The target was a bacterial DUF2007 domain-containing protein.

Target sequence: MPIDYKKNQVLFREIVGVEEAEGLLEFLHKRPAAKIDFGGCTHLHPANLQVLMAAKIRIAVWPKDANMCFWLKSALQPEK

Starting antibody Fv, numbered sequentially along each chain: VH: QITLKESGPTLVKPTQTLTLTCTFSGFSLSDSSIEVSWIRQPPGKALEWLASIRYYDIEFYNPSLKSRLTVTKDTSKNQVVLTMTNMDPVDTATYYCARIDDGLFDYWGQGTLVTVSS VL: DIQMTQSPSSLSTSVGDRVTITCRASQDIYLALAWYQQKPGKAPKLLIYDATSLQSGVASRFSGSGSGTDFTFTISSLQPEDVATYFCQQKTDMSYTFGQGTKLEIK

All structures and binding outcomes described here came from computational prediction, and none was measured.

## Mutant 1: CDR-H2 and CDR-L3

Changing heavy-chain Arg54 to Asp and light-chain Asp93 to Ser gave a poorer predicted binder than the starting baseline. Arg54 had formed a salt bridge with target Asp37, while Asp93 only grazed target Lys35. The mutant could not be placed reliably, so repulsion between the new aspartate and Asp37 was only a plausible explanation.

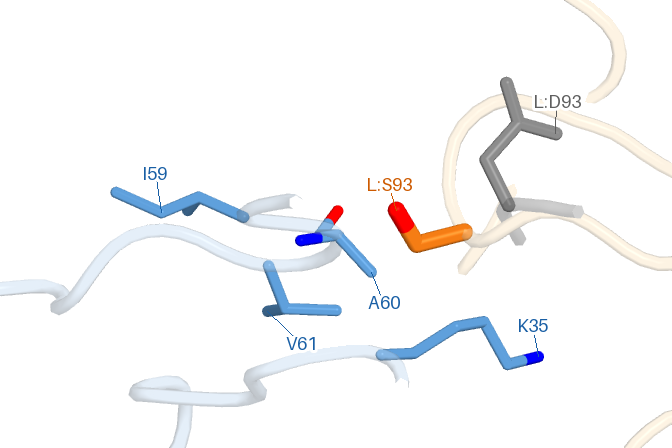
Light-chain Asp93 to Ser overlaid on the baseline pose, with the old side chain gray, the new one orange, and target Lys35, Ala60 and Val61 blue. In every panel, a dashed line is a polar contact in that particular model; the description keeps to bonds found in a majority of the models.

## Mutant 2: CDR-H1 and CDR-L2

With heavy-chain Ser33 to Glu and light-chain Asp50 to Asn, predicted affinity fell. Ser33 had rested against target Lys6, and Asp50 had hydrogen-bonded to target Asn8. A glutamate near a lysine looked reasonable, but no dependable pose emerged to show what either change did.

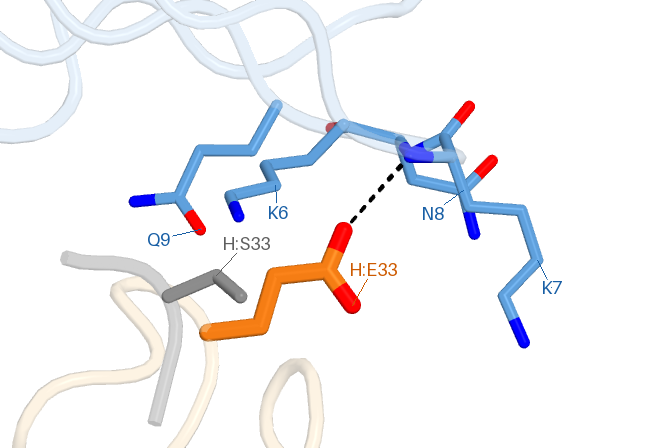
Heavy-chain Ser33 to Glu, with target Lys6 through Gln9.

## Mutant 3: CDR-H1 and CDR-H2

The mutant with heavy-chain Ser32 to Arg and Tyr56 to Arg was predicted to bind worse. Ser32 had hydrogen-bonded to target Asp4. Tyr56 had lain against target Arg13 and Gly40, with a hydrogen bond to Glu14 and a backbone one to Lys64. The new arrangement was uncertain, though arginine may have been unwelcome beside target Arg13.

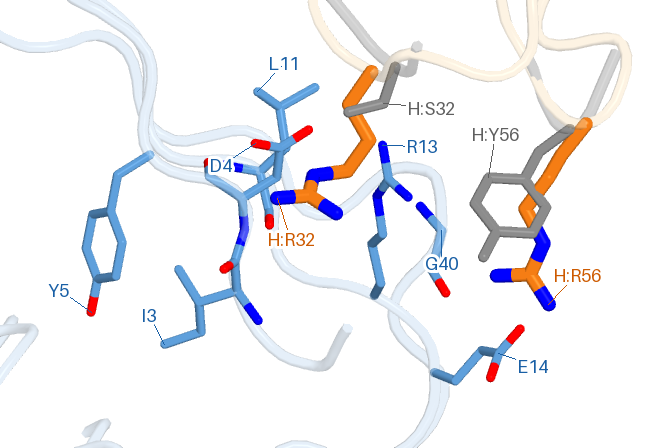
Heavy-chain Ser32 to Arg and Tyr56 to Arg on the baseline pose, with target Asp4, Arg13 and Glu14.

## Mutant 4: CDR-H2 and CDR-L2

Heavy-chain Arg54 to Gln, paired with light-chain Ser53 to Asp, lowered predicted affinity. Ser53 had no consistent target contact, and the mutant had no clear binding mode. Neutral glutamine could not replace the salt bridge to target Asp37, which suggested that simply losing the charge was costly.

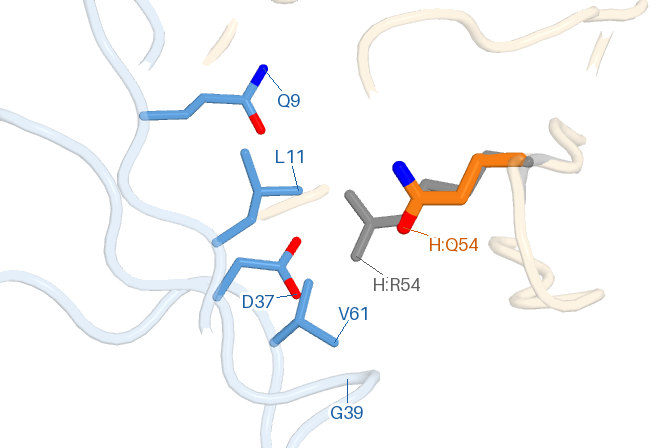
Heavy-chain Arg54 to Gln on the baseline pose, near target Leu11 and Asp37.

## Mutant 5: CDR-H2 and CDR-H3

Combining heavy-chain Arg54 to Lys and Asp102 to Trp made a poorer predicted binder. Asp102 had hydrogen-bonded to target Asn8, its backbone and Gln9, a polar network that a bulky indole would struggle to reproduce. Lysine kept the charge at 54 but not arginine's geometry. Without a trustworthy pose, either change could have been responsible.

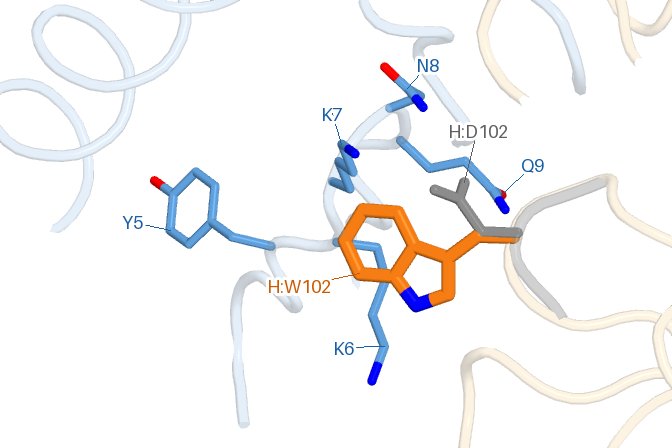
Heavy-chain Asp102 to Trp on the baseline pose, beside target Lys7, Asn8 and Gln9.

## Mutant 6: CDR-H2

After heavy-chain Tyr55 to Arg and Tyr56 to Phe, predicted affinity dropped. Tyr55 had only brushed target Arg13, where an arginine could bring like charges together. Phenylalanine lacked the hydroxyl that presumably bonded Tyr56 to target Glu14. Both explanations remained inferences, because the complex was poorly defined.

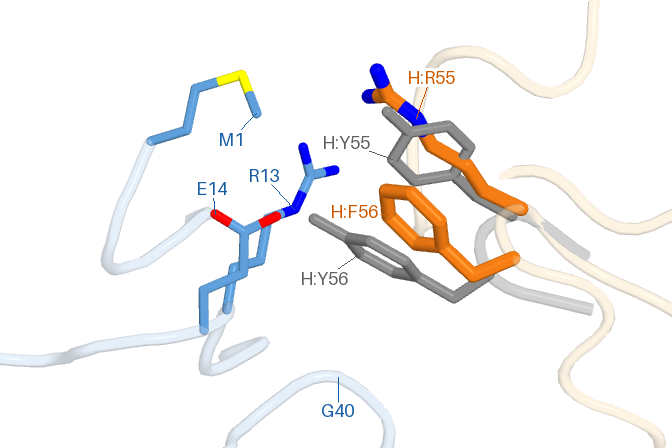
Heavy-chain Tyr55 to Arg and Tyr56 to Phe on the baseline pose, with target Arg13, Glu14 and Gly40.

## Mutant 7: CDR-H2 and CDR-L3

Heavy-chain Arg54 to Glu with light-chain Thr92 to Trp was predicted to bind worse. Thr92 had leaned on target Arg58, but the mutant's placement was too uncertain to judge the tryptophan. An acid had replaced the partner of target Asp37, and that could have masked any effect at 92.

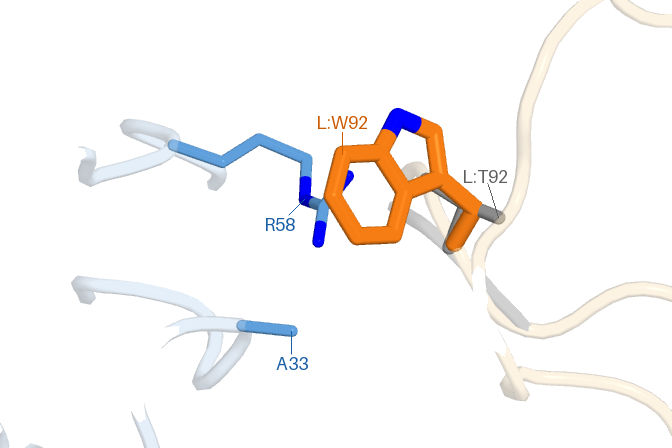
Light-chain Thr92 to Trp on the baseline pose, with target Ala33 and Arg58.

## Mutant 8: CDR-H1

Introducing heavy-chain Ser30 to Trp and Asp31 to Tyr reduced predicted affinity. Ser30 had made no lasting contact, while Asp31 had formed a salt bridge with target Lys6. Two large rings may have crowded this loop, but there was no reliable pose to confirm it.

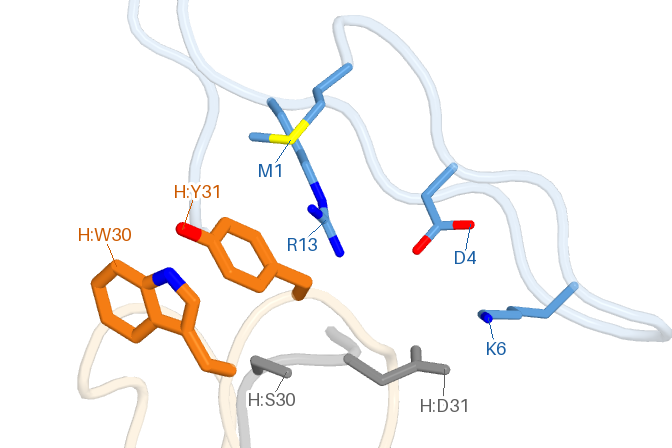
Heavy-chain Ser30 to Trp and Asp31 to Tyr on the baseline pose, near target Asp4, Lys6 and Arg13.

## Mutant 9: CDR-L3

Light-chain Lys91 to Tyr gave a far better predicted binder, which became the baseline. The backbone hydrogen bond to target Lys35 persisted, and the ring now packed against target Asn8. Heavy-chain Asp102 also gained a hydrogen bond to the backbone of target Lys7. Tyrosine probably helped seat this target loop while removing a positive charge from a lysine-rich neighborhood.

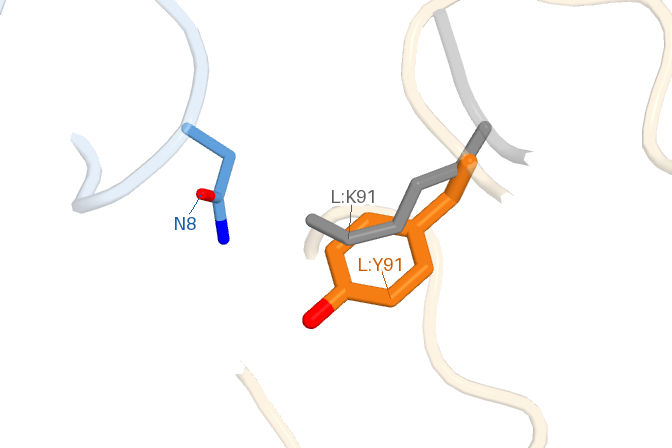
Light-chain Lys91 to Tyr beside target Asn8.

## Mutant 10: CDR-L3

With light-chain Thr92 to Trp and Asp93 to Gly, predicted affinity rose, and both were carried forward. In the preceding baseline, each old residue had merely skimmed target Lys35. Trp92 lay against target Ala33 and Arg58 and made a backbone hydrogen bond to Arg58, while Gly93 made one to Lys35. The indole offered more surface and glycine may have let the loop adjust, but their contributions could not be separated.

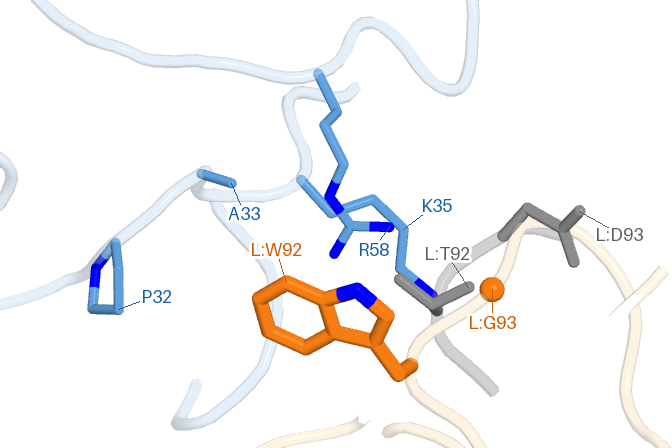
Light-chain Thr92 to Trp and Asp93 to Gly, with target Ala33, Lys35 and Arg58.

## Mutant 11: CDR-H1 and CDR-H2

Heavy-chain Asp31 to Glu and Glu59 to Lys left predicted affinity about the same, and the baseline stood. Asp31 had paired with target Lys6 but also sat near the like-charged target Asp4. Glu31 engaged neither, so the lost attraction and lost repulsion may have cancelled. Position 59 had no steady contact before or after.

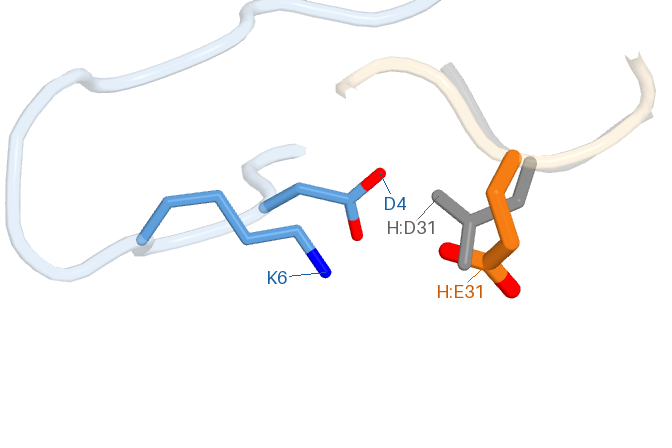
Heavy-chain Asp31 to Glu, with target Asp4 and Lys6.

## Mutant 12: CDR-H2 and CDR-L3

Changing heavy-chain Tyr55 to Thr and light-chain Trp92 to Gln produced a poorer predicted binder. Gln92 hydrogen-bonded to the backbone of target Ala33 but gave up the tryptophan's packing and its bond to target Arg58. Thr55 lost a marginal contact with target Arg13, and light-chain Asp50 no longer rested on target Lys7. The new polar contact apparently did not repay these losses.

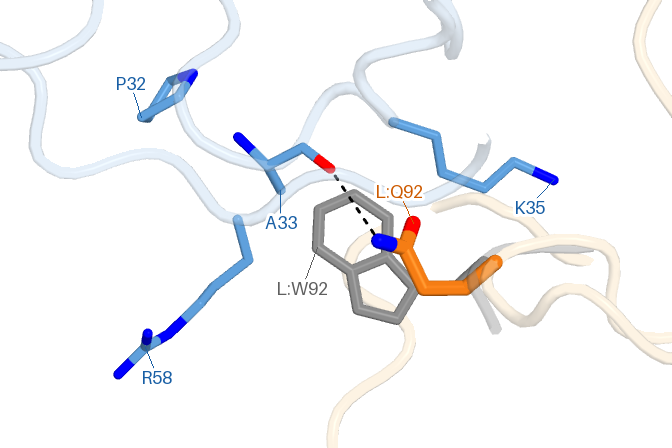
Light-chain Trp92 to Gln, with target Ala33, Lys35 and Arg58.

## Mutant 13: CDR-H1

Heavy-chain Asp31 to Thr alone was predicted to bind about as well as the baseline, which was retained. Threonine made no stable contact, shedding both the salt bridge to target Lys6 and the repulsion from target Asp4. The aspartate therefore seemed to offer little net benefit.

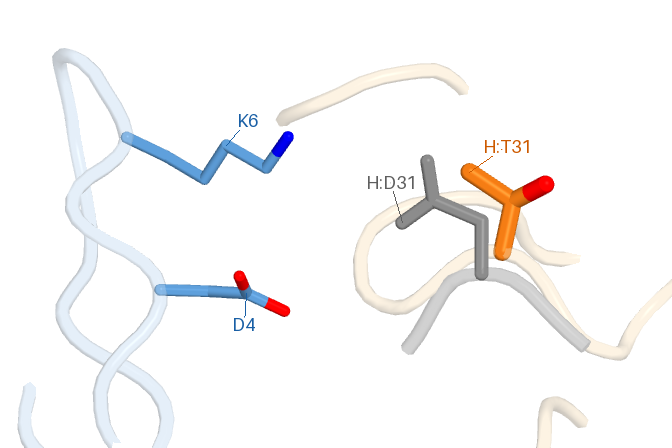
Heavy-chain Asp31 to Thr, with target Asp4 and Lys6.

## Mutant 14: CDR-H2

For heavy-chain Tyr55 to Asp and Tyr56 to Ile, predicted affinity fell. Ile56 kept the backbone hydrogen bond to target Lys64 but lost the bond to target Glu14 and the packing against Gly40. Asp55 formed no salt bridge with nearby target Arg13. This pointed toward a role for the Tyr56 side chain, although it was never changed alone.

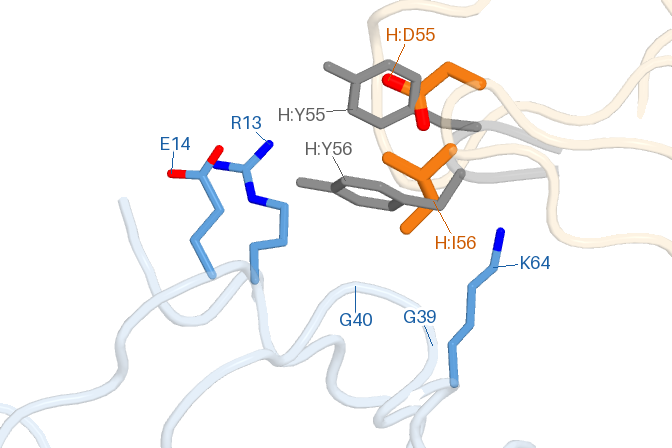
Heavy-chain Tyr55 to Asp and Tyr56 to Ile, with target Arg13, Glu14, Gly40 and Lys64.

## Mutant 15: CDR-L1 and CDR-L3

The mutant carrying light-chain Tyr30 to Trp and Trp92 to Met was predicted to bind far worse. Position 30 shifted its packing from target Pro32 to Arg31, while Met92 retained the contacts with target Ala33 and Arg58, including the backbone bond. These modest differences did not explain so large a drop.

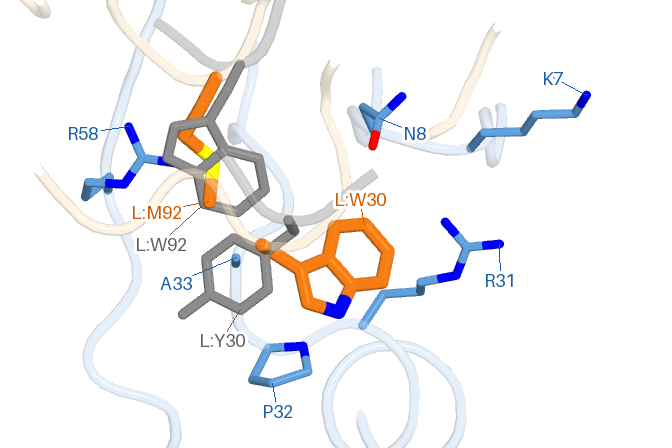
Light-chain Tyr30 to Trp and Trp92 to Met, with target Arg31, Pro32, Ala33 and Arg58.

## Mutant 16: CDR-L1 and CDR-L3

Light-chain Tyr30 to Arg and Met94 to Gln yielded a poorer predicted binder. Arg30 contacted target Ala33 instead of Pro32, and Gln94 kept the methionine's contact with target Ala60 but lost Lys35. Reduced nonpolar packing, or added positive charge beside a basic stretch of the target, could have contributed.

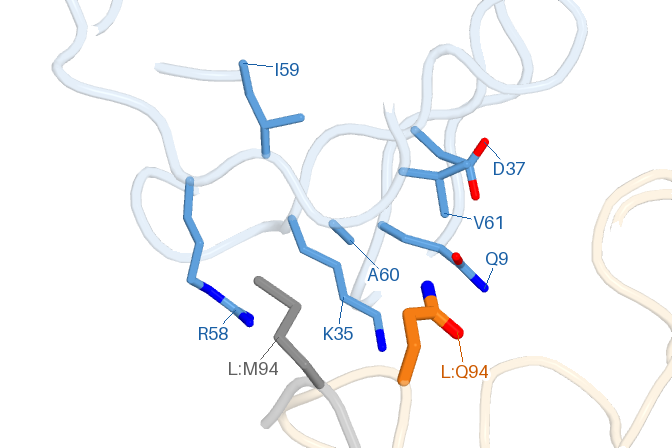
Light-chain Met94 to Gln, with target Lys35, Asp37 and Ala60.

## Mutant 17: CDR-L3

Making light-chain Trp92 to Tyr and Gly93 to Glu lowered predicted affinity. Tyr92 held on to target Arg58 and added a hydrogen bond there, but lost target Ala33. Glu93 only grazed Arg58 and lacked the backbone bond to target Lys35. Heavy-chain Ser32 also switched its hydrogen bond from target Asp4 to Arg13. A smaller ring followed by a larger residue may have fitted the loop less snugly to the target.

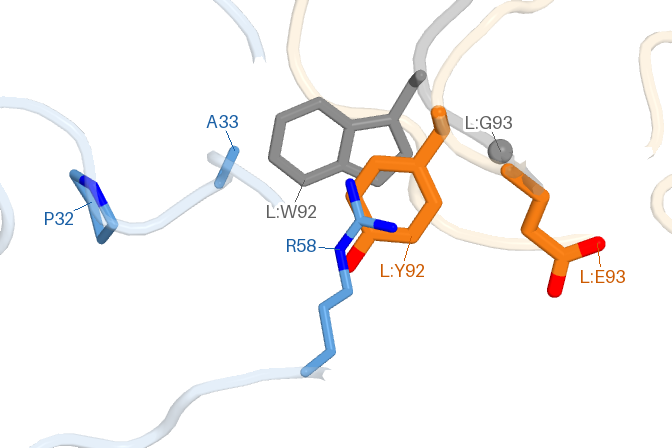
Light-chain Trp92 to Tyr and Gly93 to Glu, with target Pro32, Ala33 and Arg58.

## Mutant 18: CDR-H1 and CDR-L3

Heavy-chain Asp31 to Thr together with light-chain Met94 to Tyr was predicted to bind better, and both changes were kept. Tyr94 preserved the packing against target Lys35 and Ala60, extended it to Asp37 and Val61, and hydrogen-bonded to target Gln9 and Asp37. Thr31 only brushed target Arg13 and had been neutral alone, so the tyrosine probably supplied the gain.

Elsewhere, heavy-chain Ser33 moved from target Lys6 to Leu11. Heavy-chain Ser32 lost its bond to target Asp4, as did light-chain Gly93 its bond to target Lys35.

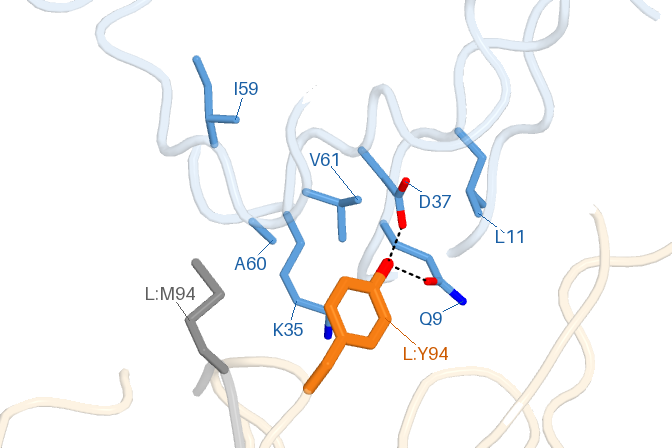
Light-chain Met94 to Tyr, with target Gln9, Lys35, Asp37, Ala60 and Val61.

## What the predictions favored

Mutant 18 was the best design overall, with a confidently modelled interface and far better predicted binding than the start. It carried heavy-chain Thr31 and light-chain Tyr91, Trp92, Gly93 and Tyr94.

Final sequence: VH: QITLKESGPTLVKPTQTLTLTCTFSGFSLSTSSIEVSWIRQPPGKALEWLASIRYYDIEFYNPSLKSRLTVTKDTSKNQVVLTMTNMDPVDTATYYCARIDDGLFDYWGQGTLVTVSS VL: DIQMTQSPSSLSTSVGDRVTITCRASQDIYLALAWYQQKPGKAPKLLIYDATSLQSGVASRFSGSGSGTDFTFTISSLQPEDVATYFCQQYWGYSYTFGQGTKLEIK

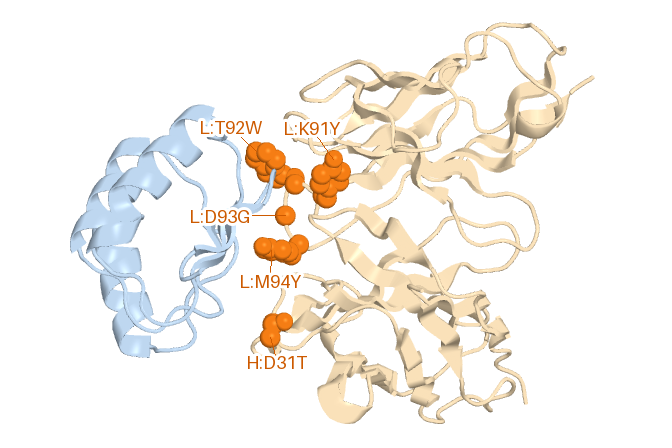
The final complex, with the target pale blue, the binder pale orange and side chains that differ from the start as orange spheres.

The predictions favored an aromatic CDR-L3. Light-chain Tyr91 in place of lysine had the clearest support. Tyr94 offered a ring for packing and a hydroxyl for target strand residues Gln9 and Asp37, while Trp92, paired with a small Gly93, covered target Ala33 and Arg58.

Around that loop, they favored keeping heavy-chain Arg54 opposite target Asp37, heavy-chain Tyr56 at target Glu14 and Gly40, and the acidic heavy-chain Asp102 and light-chain Asp50 at the target's Lys7 and Asn8 loop. Heavy-chain Tyr55 and light-chain Tyr30 added aromatic packing. Evidence for all of these came from paired changes, and the hydrophobic contacts of heavy-chain Ile58 and Phe60 went untested. Heavy-chain position 31 tolerated Asp, Glu or Thr.

With the same caution about paired changes, the predictions argued against replacing heavy-chain Arg54, even with lysine, removing the hydroxyl of heavy-chain Tyr56, putting bulk at heavy-chain 102, or shrinking light-chain Trp92.